Mutating a minibinder against the RNase H domain of avian leukosis virus

An exposed strand edge poses a two-part chemical problem. Its backbone groups need hydrogen-bond partners to replace water, while the side chains around it, some greasy and some charged, each need suitable neighbours. Here that edge belongs to the RNase H type-1 domain of the Gag-Pol polyprotein from avian leukosis virus subgroup A, and the partner is a 67-residue minibinder. All structures and effects on binding are computational calls from a prediction model, not measurements.

Target sequence: PVPGPTAFTDASSSTHKGVVVWREGPRWEIKEIADLGASVQQLEARAVAMALLLWPTTPTNVVTDSAFVAKMLLKMGQEGVPSTAAAFILEDALSQRSAMAAVLHVRSHSEVPGFFTEGNDVADSQATFQAY

Starting binder: QPPFEARYGNWVFWDQDLILEEIRKYVSPGEFKDFSERLKRIFEDAIETGDLEEFIRQVEALIAEAQ

Backbone model:
């Protein structure tokens, strides 16, 4: 983690959305991308990329519960960037930043109350929500 | 360099699941539940404070305790 804002991410294959949420004062802000043709793995990566680009000149924390994104980032940091669409999306977002980013892979849903639990719940709710 | 961490230029990555799998190697199932809850708290506290040095210290101490 770094001293800066935190964004929470999620995606849903049932709604074909990737989402990013973050807190501004008393309110949660939401940014979404919808793509019927994208896999949930692609949407997860795109959601993390969107979060990384929210504050490109400010230290930023990005939270994901995606095992796919986690494995990709670990590989990129240890072995170099693989030739996959998700890796290019993540690398492109990271390369556009001038400030430090921390990406945290955490398990979804925690019983521990707090900002982190609230943020994950908001992201999950927005990713799965379908408007009438 | 720990297997749950990646660093590169202007970004760093930490994987809570990989830390838990390292701890699982050394503790009983009953102990694992306690360590898992403590690690979740360490991650949540670090996000709220942004204190990287304290986060790293706490993660390393937790792993060392399991071993």
């Amino acid at each position: 983690p770094v001293p800066g804002p935190t964004a929470f991410t999620d995606a849903s294959s049932s709604t074909h959305k990737g989402v990013v949420v973050w807190r501004e004062g008393p309110r949660w802000e939401i940014k979404e991308i919808a793509d019927l043709g994208a896999s949930v793995q692609q949407l997860e990566a795109r959601a993390v990329a969107m979060a990384l680009l929210l504050w490109p000149t400010t230290p930023t924390n990005v939270v994901t519960d995606s095992a796919f994104v986690a494995k990709m980032l670990l590989k990129m940091g240890q072995e170099g960037v693989p030739s996959t669409a998700a890796a290019f999306i993540l690398e492109d977002a990271l390369s556009q930043r001038s400030a430090m980013a921390a990406v945290l892979h955490v398990r979804s849903h925690s019983e521990v109350p707090g900002f982190f639990t609230e943020g994950n719940d908001v992201a999950d709710s927005q990713a799965t929500f379908q408007a009438y | 360099q720990p297997p749950f961490e990646a660093r590169y230029g202007n970004w760093v990555f930490w994987d809570q699941d990989l830390i838990l799998e390292e701890i699982r190697k050394y503790v009983s199932p009953g102990e694992f539940k306690d360590f898992s809850e403590r690690l979740k708290r360490i991650f949540e506290d670090a996000i709220e404070t942004g204190d990287l040095e304290e986060f790293i210290r706490q993660v390393e101490a937790l792993i060392a305790e399991a071993q």

In the starting model, the binder's second strand pairs with the target strand running from Ala101 to His105. Binder Trp11 and Phe13 lie against the target helix carrying Leu73 and Leu74, and the binder's second helix reaches target Phe115 and Phe116. Every mutation is in the binder, and each trial is built on and compared with the reference, meaning the best design so far.

Trial 1 is p.Trp14Leu/p.Asp17Glu/p.Ile47Val. Trp14, on the pairing strand, touches target Pro1, Ala102 and Leu104; Asp17, in the first helix, forms a salt bridge with target Arg107; and Ile47, in the second, meets target Thr6, Leu104, Phe115 and Phe116. The variant is a better predicted binder and becomes the reference. Leu14 keeps the backbone pairing, Glu17 keeps the bridge, and Val47 sits against target Pro1, Asn61 and Phe116. Smaller hydrophobic groups may fit more easily, though no mutation can be credited alone.

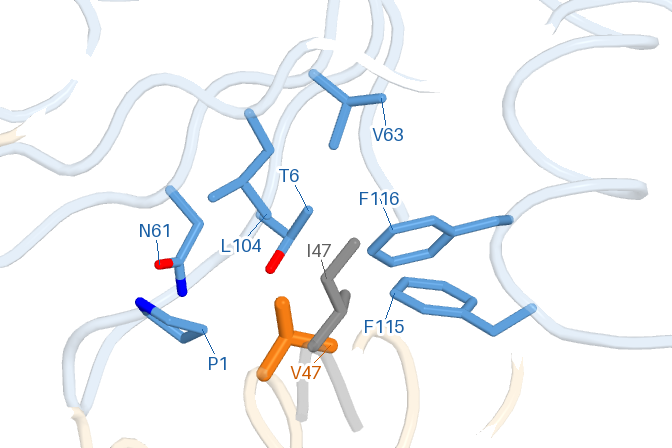
Binder p.Ile47Val near target Pro1, Asn61 and Phe116, with the old side chain gray, the new one orange and target residues blue. Dashes in these pictures mark polar contacts in a single prediction; some don't hold up in repeat predictions, and the text doesn't count them.

Trial 2, p.Arg41Phe, replaces a second-helix arginine that grazes target Pro113. It is predicted to bind more weakly. The ring reaches target Val112, but binder Phe43 loses target Leu104, so the bulky group may shift the helix.

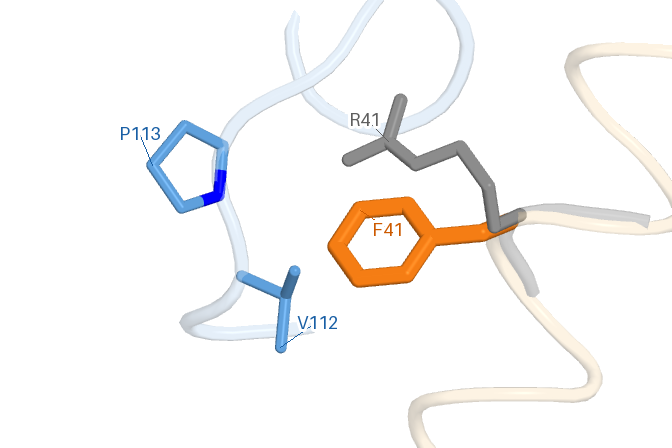
Binder p.Arg41Phe beside target Val112 and Pro113.

In trial 3, p.Val12Ser alters a strand residue that pairs with target Ala101 and Val103 and rests against Ala102. Predicted binding is about the same, so the reference stays. Serine loses the side-chain contact but keeps the backbone hydrogen bonds, which probably matter more here.

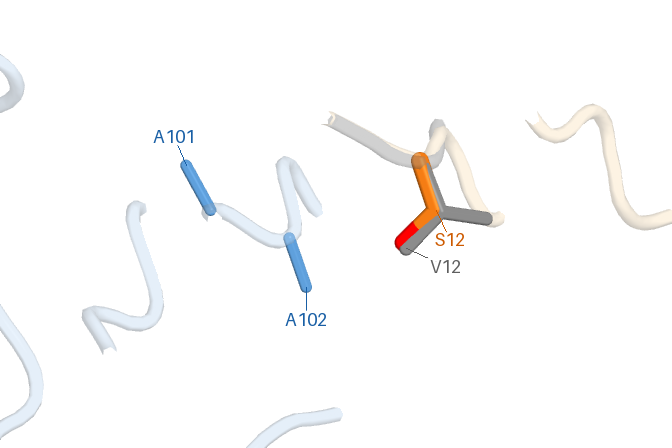
Binder p.Val12Ser with target Ala101 and Ala102.

Trial 4 combines p.Tyr8Arg/p.Asn10Gly/p.Lys40Gln. First-strand Tyr8 skims target Met76 and Gly77, loop residue Asn10 bonds to the target backbone at Leu94, Arg97 and Ala101, and second-helix Lys40 meets target Ser110, Val112 and Thr117. This set is predicted to bind more tightly and is carried forward. Arg8 bonds to the backbone of target Met76 and forms a salt bridge with Glu91, Gly10 retains the bond to target Ala101, and Gln40 adds one to target Ser110. The new polar links plausibly help, but their shares are unresolved.

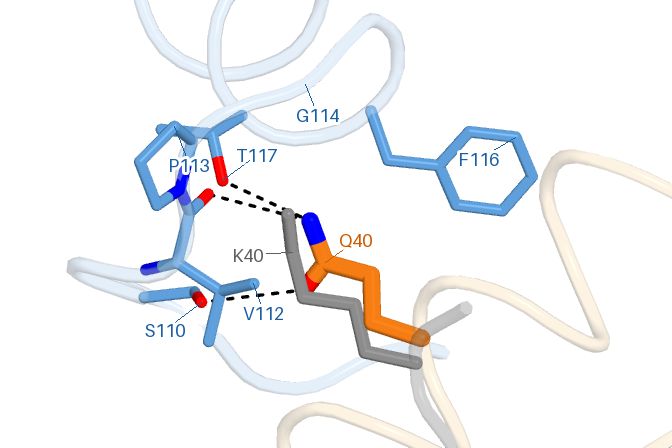
Binder p.Lys40Gln among target Ser110, Val112 and Thr117.

Trial 5 makes p.Ser36Gln at a second-helix position just within reach of target Arg107. The result is a comparable predicted binder and is not kept. Glutamine stays equally peripheral, which may be why its length adds little.

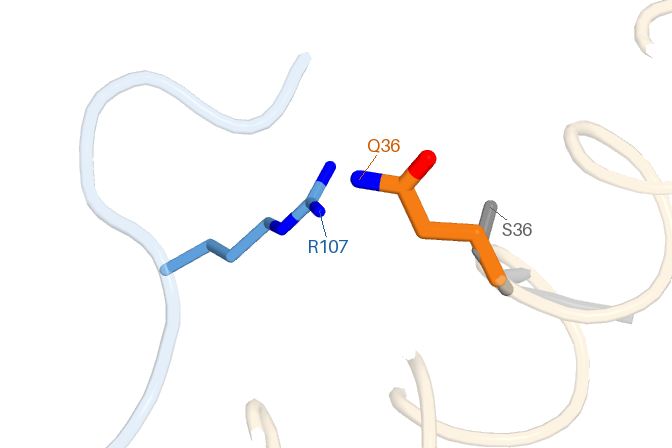
Binder p.Ser36Gln near target Arg107.

Trial 6, p.Glu44Gln, removes the charge from a second-helix residue that bonds to the backbone of target Phe115 and Phe116. Predicted binding hardly changes, and Glu44 stays. Glutamine bonds to the backbone of target Pro113 and Phe116, suggesting that a neutral group of equal reach can serve.

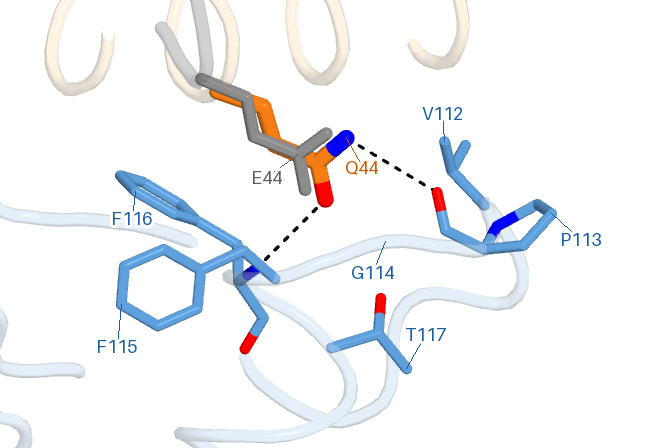
Binder p.Glu44Gln beside target Pro113, Gly114, Phe115 and Phe116.

Trial 7 is p.Asp15Thr, at the end of the pairing strand, where aspartate hydrogen-bonds to target His105. It is a poorer predicted binder. Threonine keeps that bond, and although binder Gln40 loses hydrogen bonds, it also loses them without penalty in trial 6. The contacts leave this result unexplained.

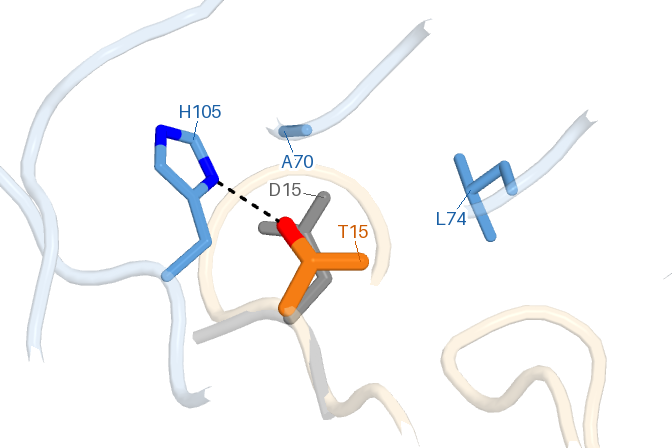
Binder p.Asp15Thr with target Ala70, Leu74 and His105.

Trial 8 brings together p.Val12Lys/p.Phe13Val/p.Glu44Asp. Val12 touches target Met100 and Ala102, Phe13 nestles among target Ala70, Leu73, Leu74, Val103 and His105, and Glu44 holds the backbone of target Phe115 and Phe116. The variant is predicted to bind far more weakly. Lys12 preserves its predecessor's contacts, but Val13 no longer reaches target Ala70 or His105, and Asp44 retains only target Phe116. An underfilled hydrophobic patch and a shortened polar side chain are both likely contributors.

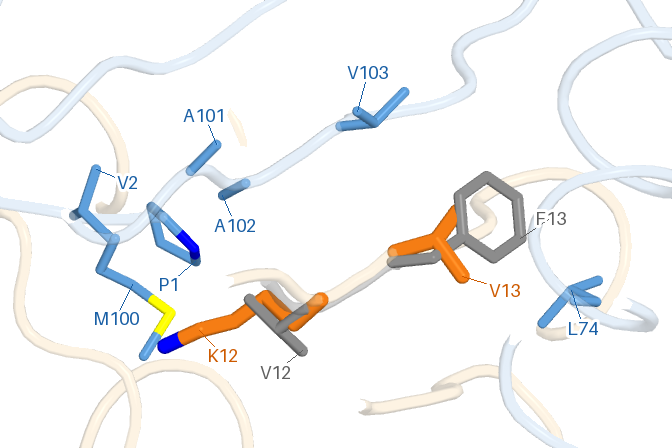
Binder p.Val12Lys/p.Phe13Val near target Leu74, Met100, Ala102 and Val103.

Trial 9 tests p.Ala6Asp/p.Glu17Asn/p.Leu52Phe. First-strand Ala6 contacts target Leu74, Glu17 lies along target His105 and Arg107, and third-helix Leu52 brushes target Pro1. A poorer predicted binder results. Asp6 loses target Leu74, Asn17 trades target Arg107 for hydrogen bonds to His105 and Val106, and Phe52 settles against target Pro1. Putting a carboxylate beside a leucine could be costly, although the trial does not isolate that effect.

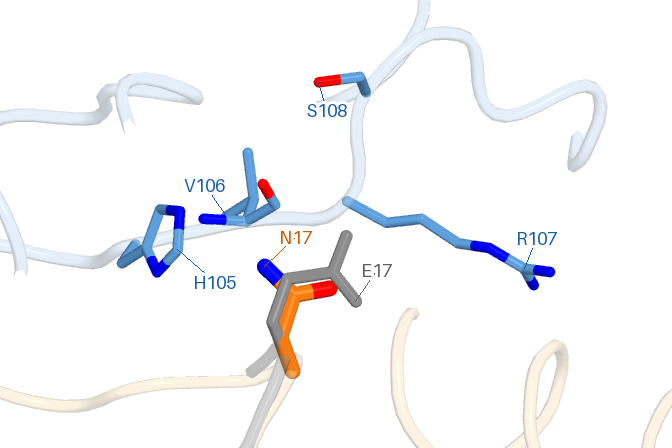
Binder p.Glu17Asn with target His105, Val106 and Arg107.

Trial 10, p.Glu17Gln, changes only the glutamate lying along target His105 and Arg107. It is predicted to bind about as well, leaving the reference in place. Gln17 touches only the histidine, so a negative charge here appears dispensable.

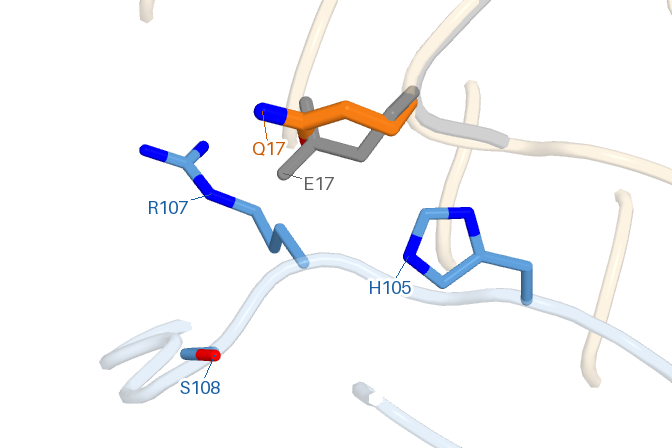
Binder p.Glu17Gln near target His105, Arg107 and Ser108.

In trial 11, p.Glu5Met replaces a first-strand residue in marginal contact with target Leu74. The variant is predicted to bind more tightly and takes over as the reference. Met5 only skirts target Leu74 and Gln78, so direct contacts offer no clear explanation. Removing a charge near a nonpolar surface is one possibility.

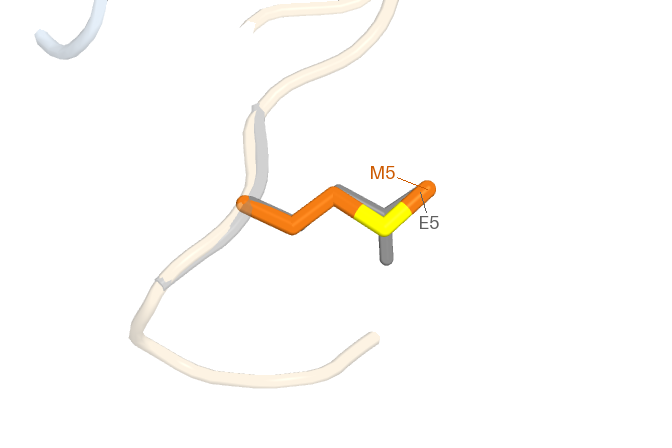
Binder p.Glu5Met, with no target residue close enough to be drawn.

Trial 12 is p.Val47Thr, where valine rests against target Asn61 and Phe116. This is a poorer predicted binder. Threonine keeps both contacts and adds target Pro1. Since the two side chains have nearly the same shape, the likely cost is taking a hydroxyl out of water into largely hydrophobic surroundings.

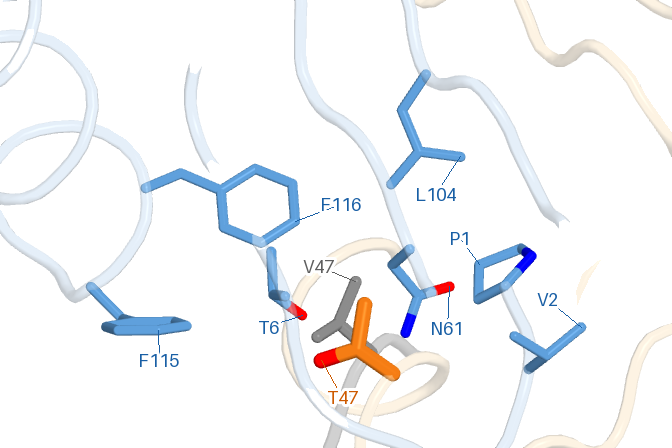
Binder p.Val47Thr among target Pro1, Asn61 and Phe116.

Trial 13 applies p.Leu14Ile/p.Glu37Lys/p.Glu44Gln. Leu14 touches target Pro1 and Leu104, second-helix Glu37 touches target Val112, and Glu44 spans target Gly114 to Phe116. Predicted binding is essentially level, and none is retained. Ile14 mirrors leucine, Gln44 bonds as in trial 6, and Lys37 gains a salt bridge with target Glu111. Binder Arg8 meanwhile loses its bridge to target Glu91, so gains and losses may cancel.

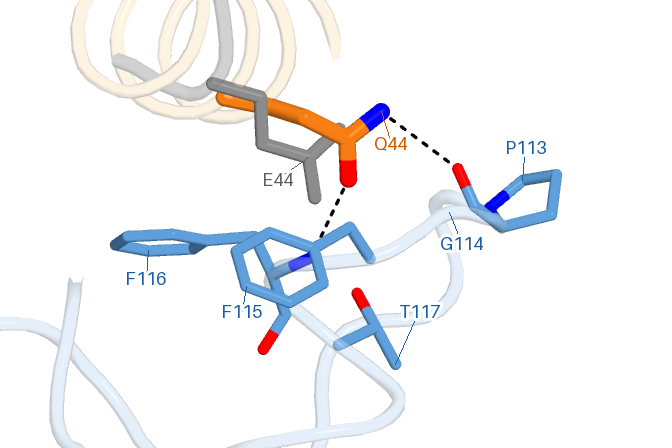
Binder p.Glu44Gln alongside target Pro113 through Thr117.

Trial 14 is p.Arg8Leu/p.Trp11Phe/p.Asp15Gln. Arg8 links to target Met76 and Glu91, Trp11 covers target Leu73, Met76, Gly77, Leu94 and Ala101, and Asp15 bonds to target His105. The combination is a far poorer predicted binder. Leu8 cannot make arginine's polar links, Phe11 falls short of target Met76 and Gly77, and Gln15 loses the histidine bond. Any of these losses could contribute.

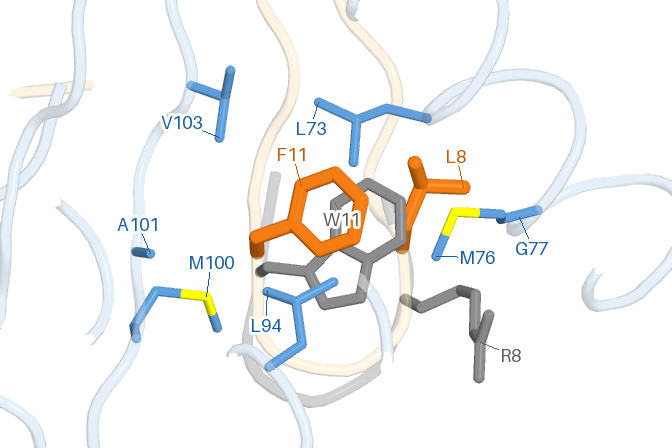
Binder p.Arg8Leu/p.Trp11Phe near target Leu73, Met76, Gly77 and Leu94.

Trial 15 introduces p.Arg7Asn/p.Trp11Met/p.Gln40Lys. First-strand Arg7 grazes target Gly77, Trp11 fills the space between target Leu73 and Leu94, and Gln40 bonds to target Ser110, Val112 and Thr117. It is predicted to bind more weakly. Asn7 remains peripheral, Met11 reaches only target Leu94 and Val103, and Lys40 lacks the bond to target Ser110. Loss of the broad indole ring would fit both this trial and trial 14, though neither tests it alone.

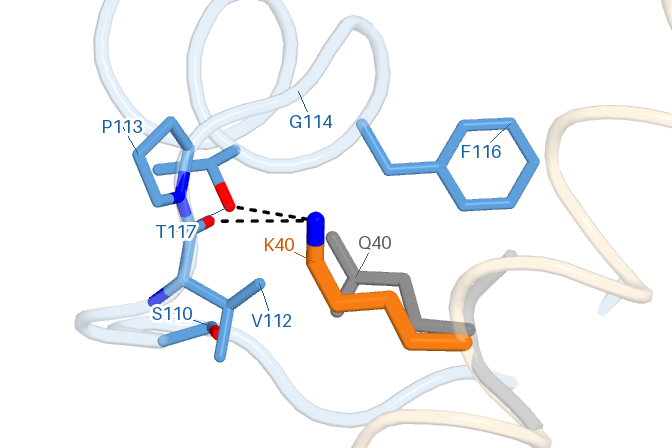
Binder p.Gln40Lys with target Ser110, Val112 and Thr117.

Trial 16, p.Phe32Arg, swaps a second-helix ring on the fringe of target Arg107. The variant is a similar predicted binder and is set aside. Arg32 makes no lasting target contact, so its charge is presumably accommodated by solvent.

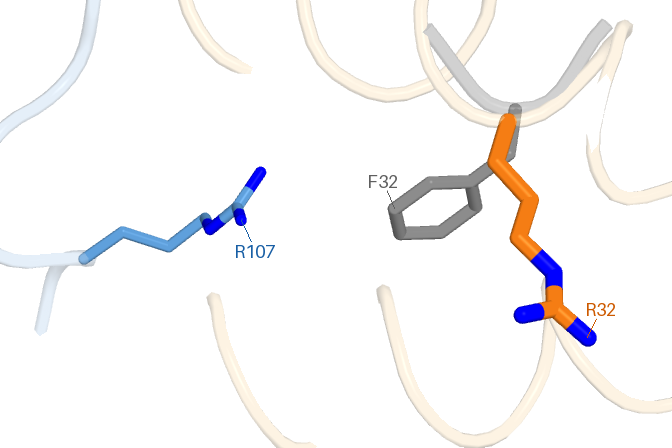
Binder p.Phe32Arg near target Arg107.

Trial 17 joins p.Glu17Asp/p.Arg41Val/p.Leu52Val. Glu17 contacts target His105 and Arg107, while Arg41 and Leu52 lightly brush target Pro113 and Pro1, respectively. This set is predicted to bind more weakly. Asp17 forms a salt bridge with target Arg107, Val41 leaves the interface, and Val52 meets target Pro1 as binder Phe55 loses it. The cause is unclear, but valine's low helix propensity might play a part.

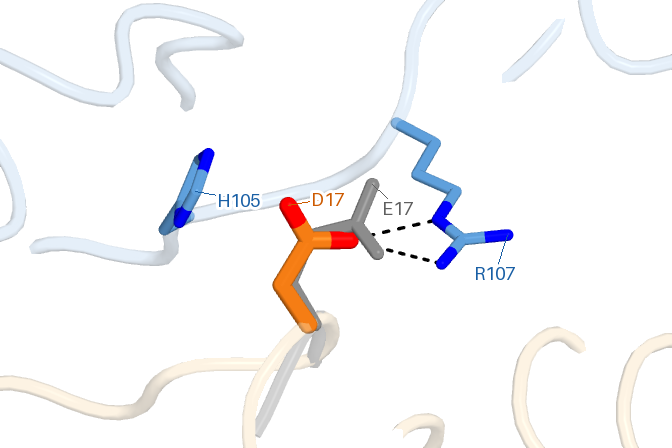
Binder p.Glu17Asp beside target His105 and Arg107.

In trial 18, p.Ala6Val enlarges the residue facing target Leu74. Predicted binding is much the same, and alanine stays. Valine also reaches target Gly77 and Gln78, a gain perhaps offset by the lost bridge between binder Arg8 and target Glu91.

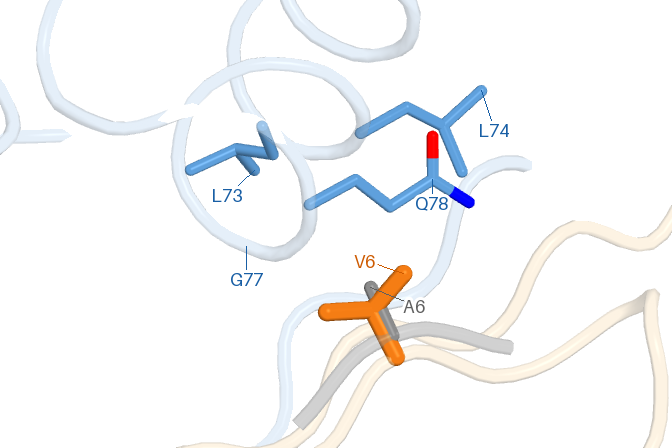
Binder p.Ala6Val with target Leu74, Gly77 and Gln78.

Trial 19, p.Ala46Gly, removes a second-helix methyl group that touches target Pro1. It is a slightly better predicted binder and becomes the reference. Gly46 scarcely reaches the proline, while binder Val47 now contacts it. The extra room may let the neighbouring valine settle closer.

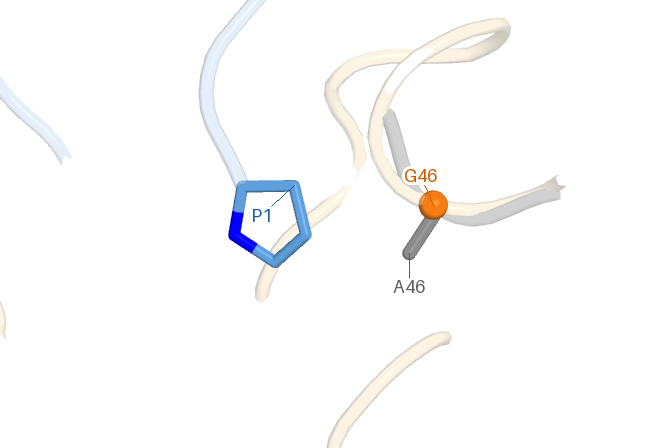
Binder p.Ala46Gly next to target Pro1.

The best design overall carries p.Glu5Met/p.Tyr8Arg/p.Asn10Gly/p.Trp14Leu/p.Asp17Glu/p.Lys40Gln/p.Ala46Gly/p.Ile47Val. It is a far better predicted binder than the start, and its interface is modelled with confidence.

Final binder: QPPFMARRGGWVFLDQELILEEIRKYVSPGEFKDFSERLQRIFEDGVETGDLEEFIRQVEALIAEAQ

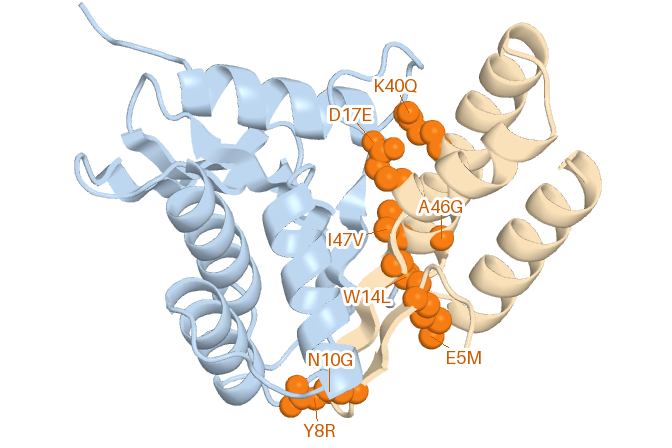
The whole final complex, with the target pale blue, the binder pale orange and side chains that differ from the start as orange spheres.

For this target, the predictions favor backbone pairing between binder positions 10 to 16 and target Ala101, Val103 and His105, with large aromatics at binder 11 and 13 covering the patch around target Leu73. The evidence for those rings comes from combined mutations, as does the support for binder Arg8 near target Glu91, an aliphatic residue at binder 14 and Gln40 facing target Ser110. Single mutations favor aspartate over threonine at binder 15, valine over threonine at 47, methionine over glutamate at 5 and, slightly, glycine over alanine at 46. Glutamate and glutamine serve about equally at binder 17 and at 44, which reaches the backbone around target Phe116, while binder 12, 32 and 36 each tolerate the single swap tried.

The predictions argue against shrinking the binder's Trp11 or Phe13, placing a hydroxyl at 47, putting phenylalanine at 41 and, less certainly, adding a negative charge at 6. They also give little reason to chase salt bridges with target Arg107 or Glu111, since gaining one does not reliably improve predicted binding.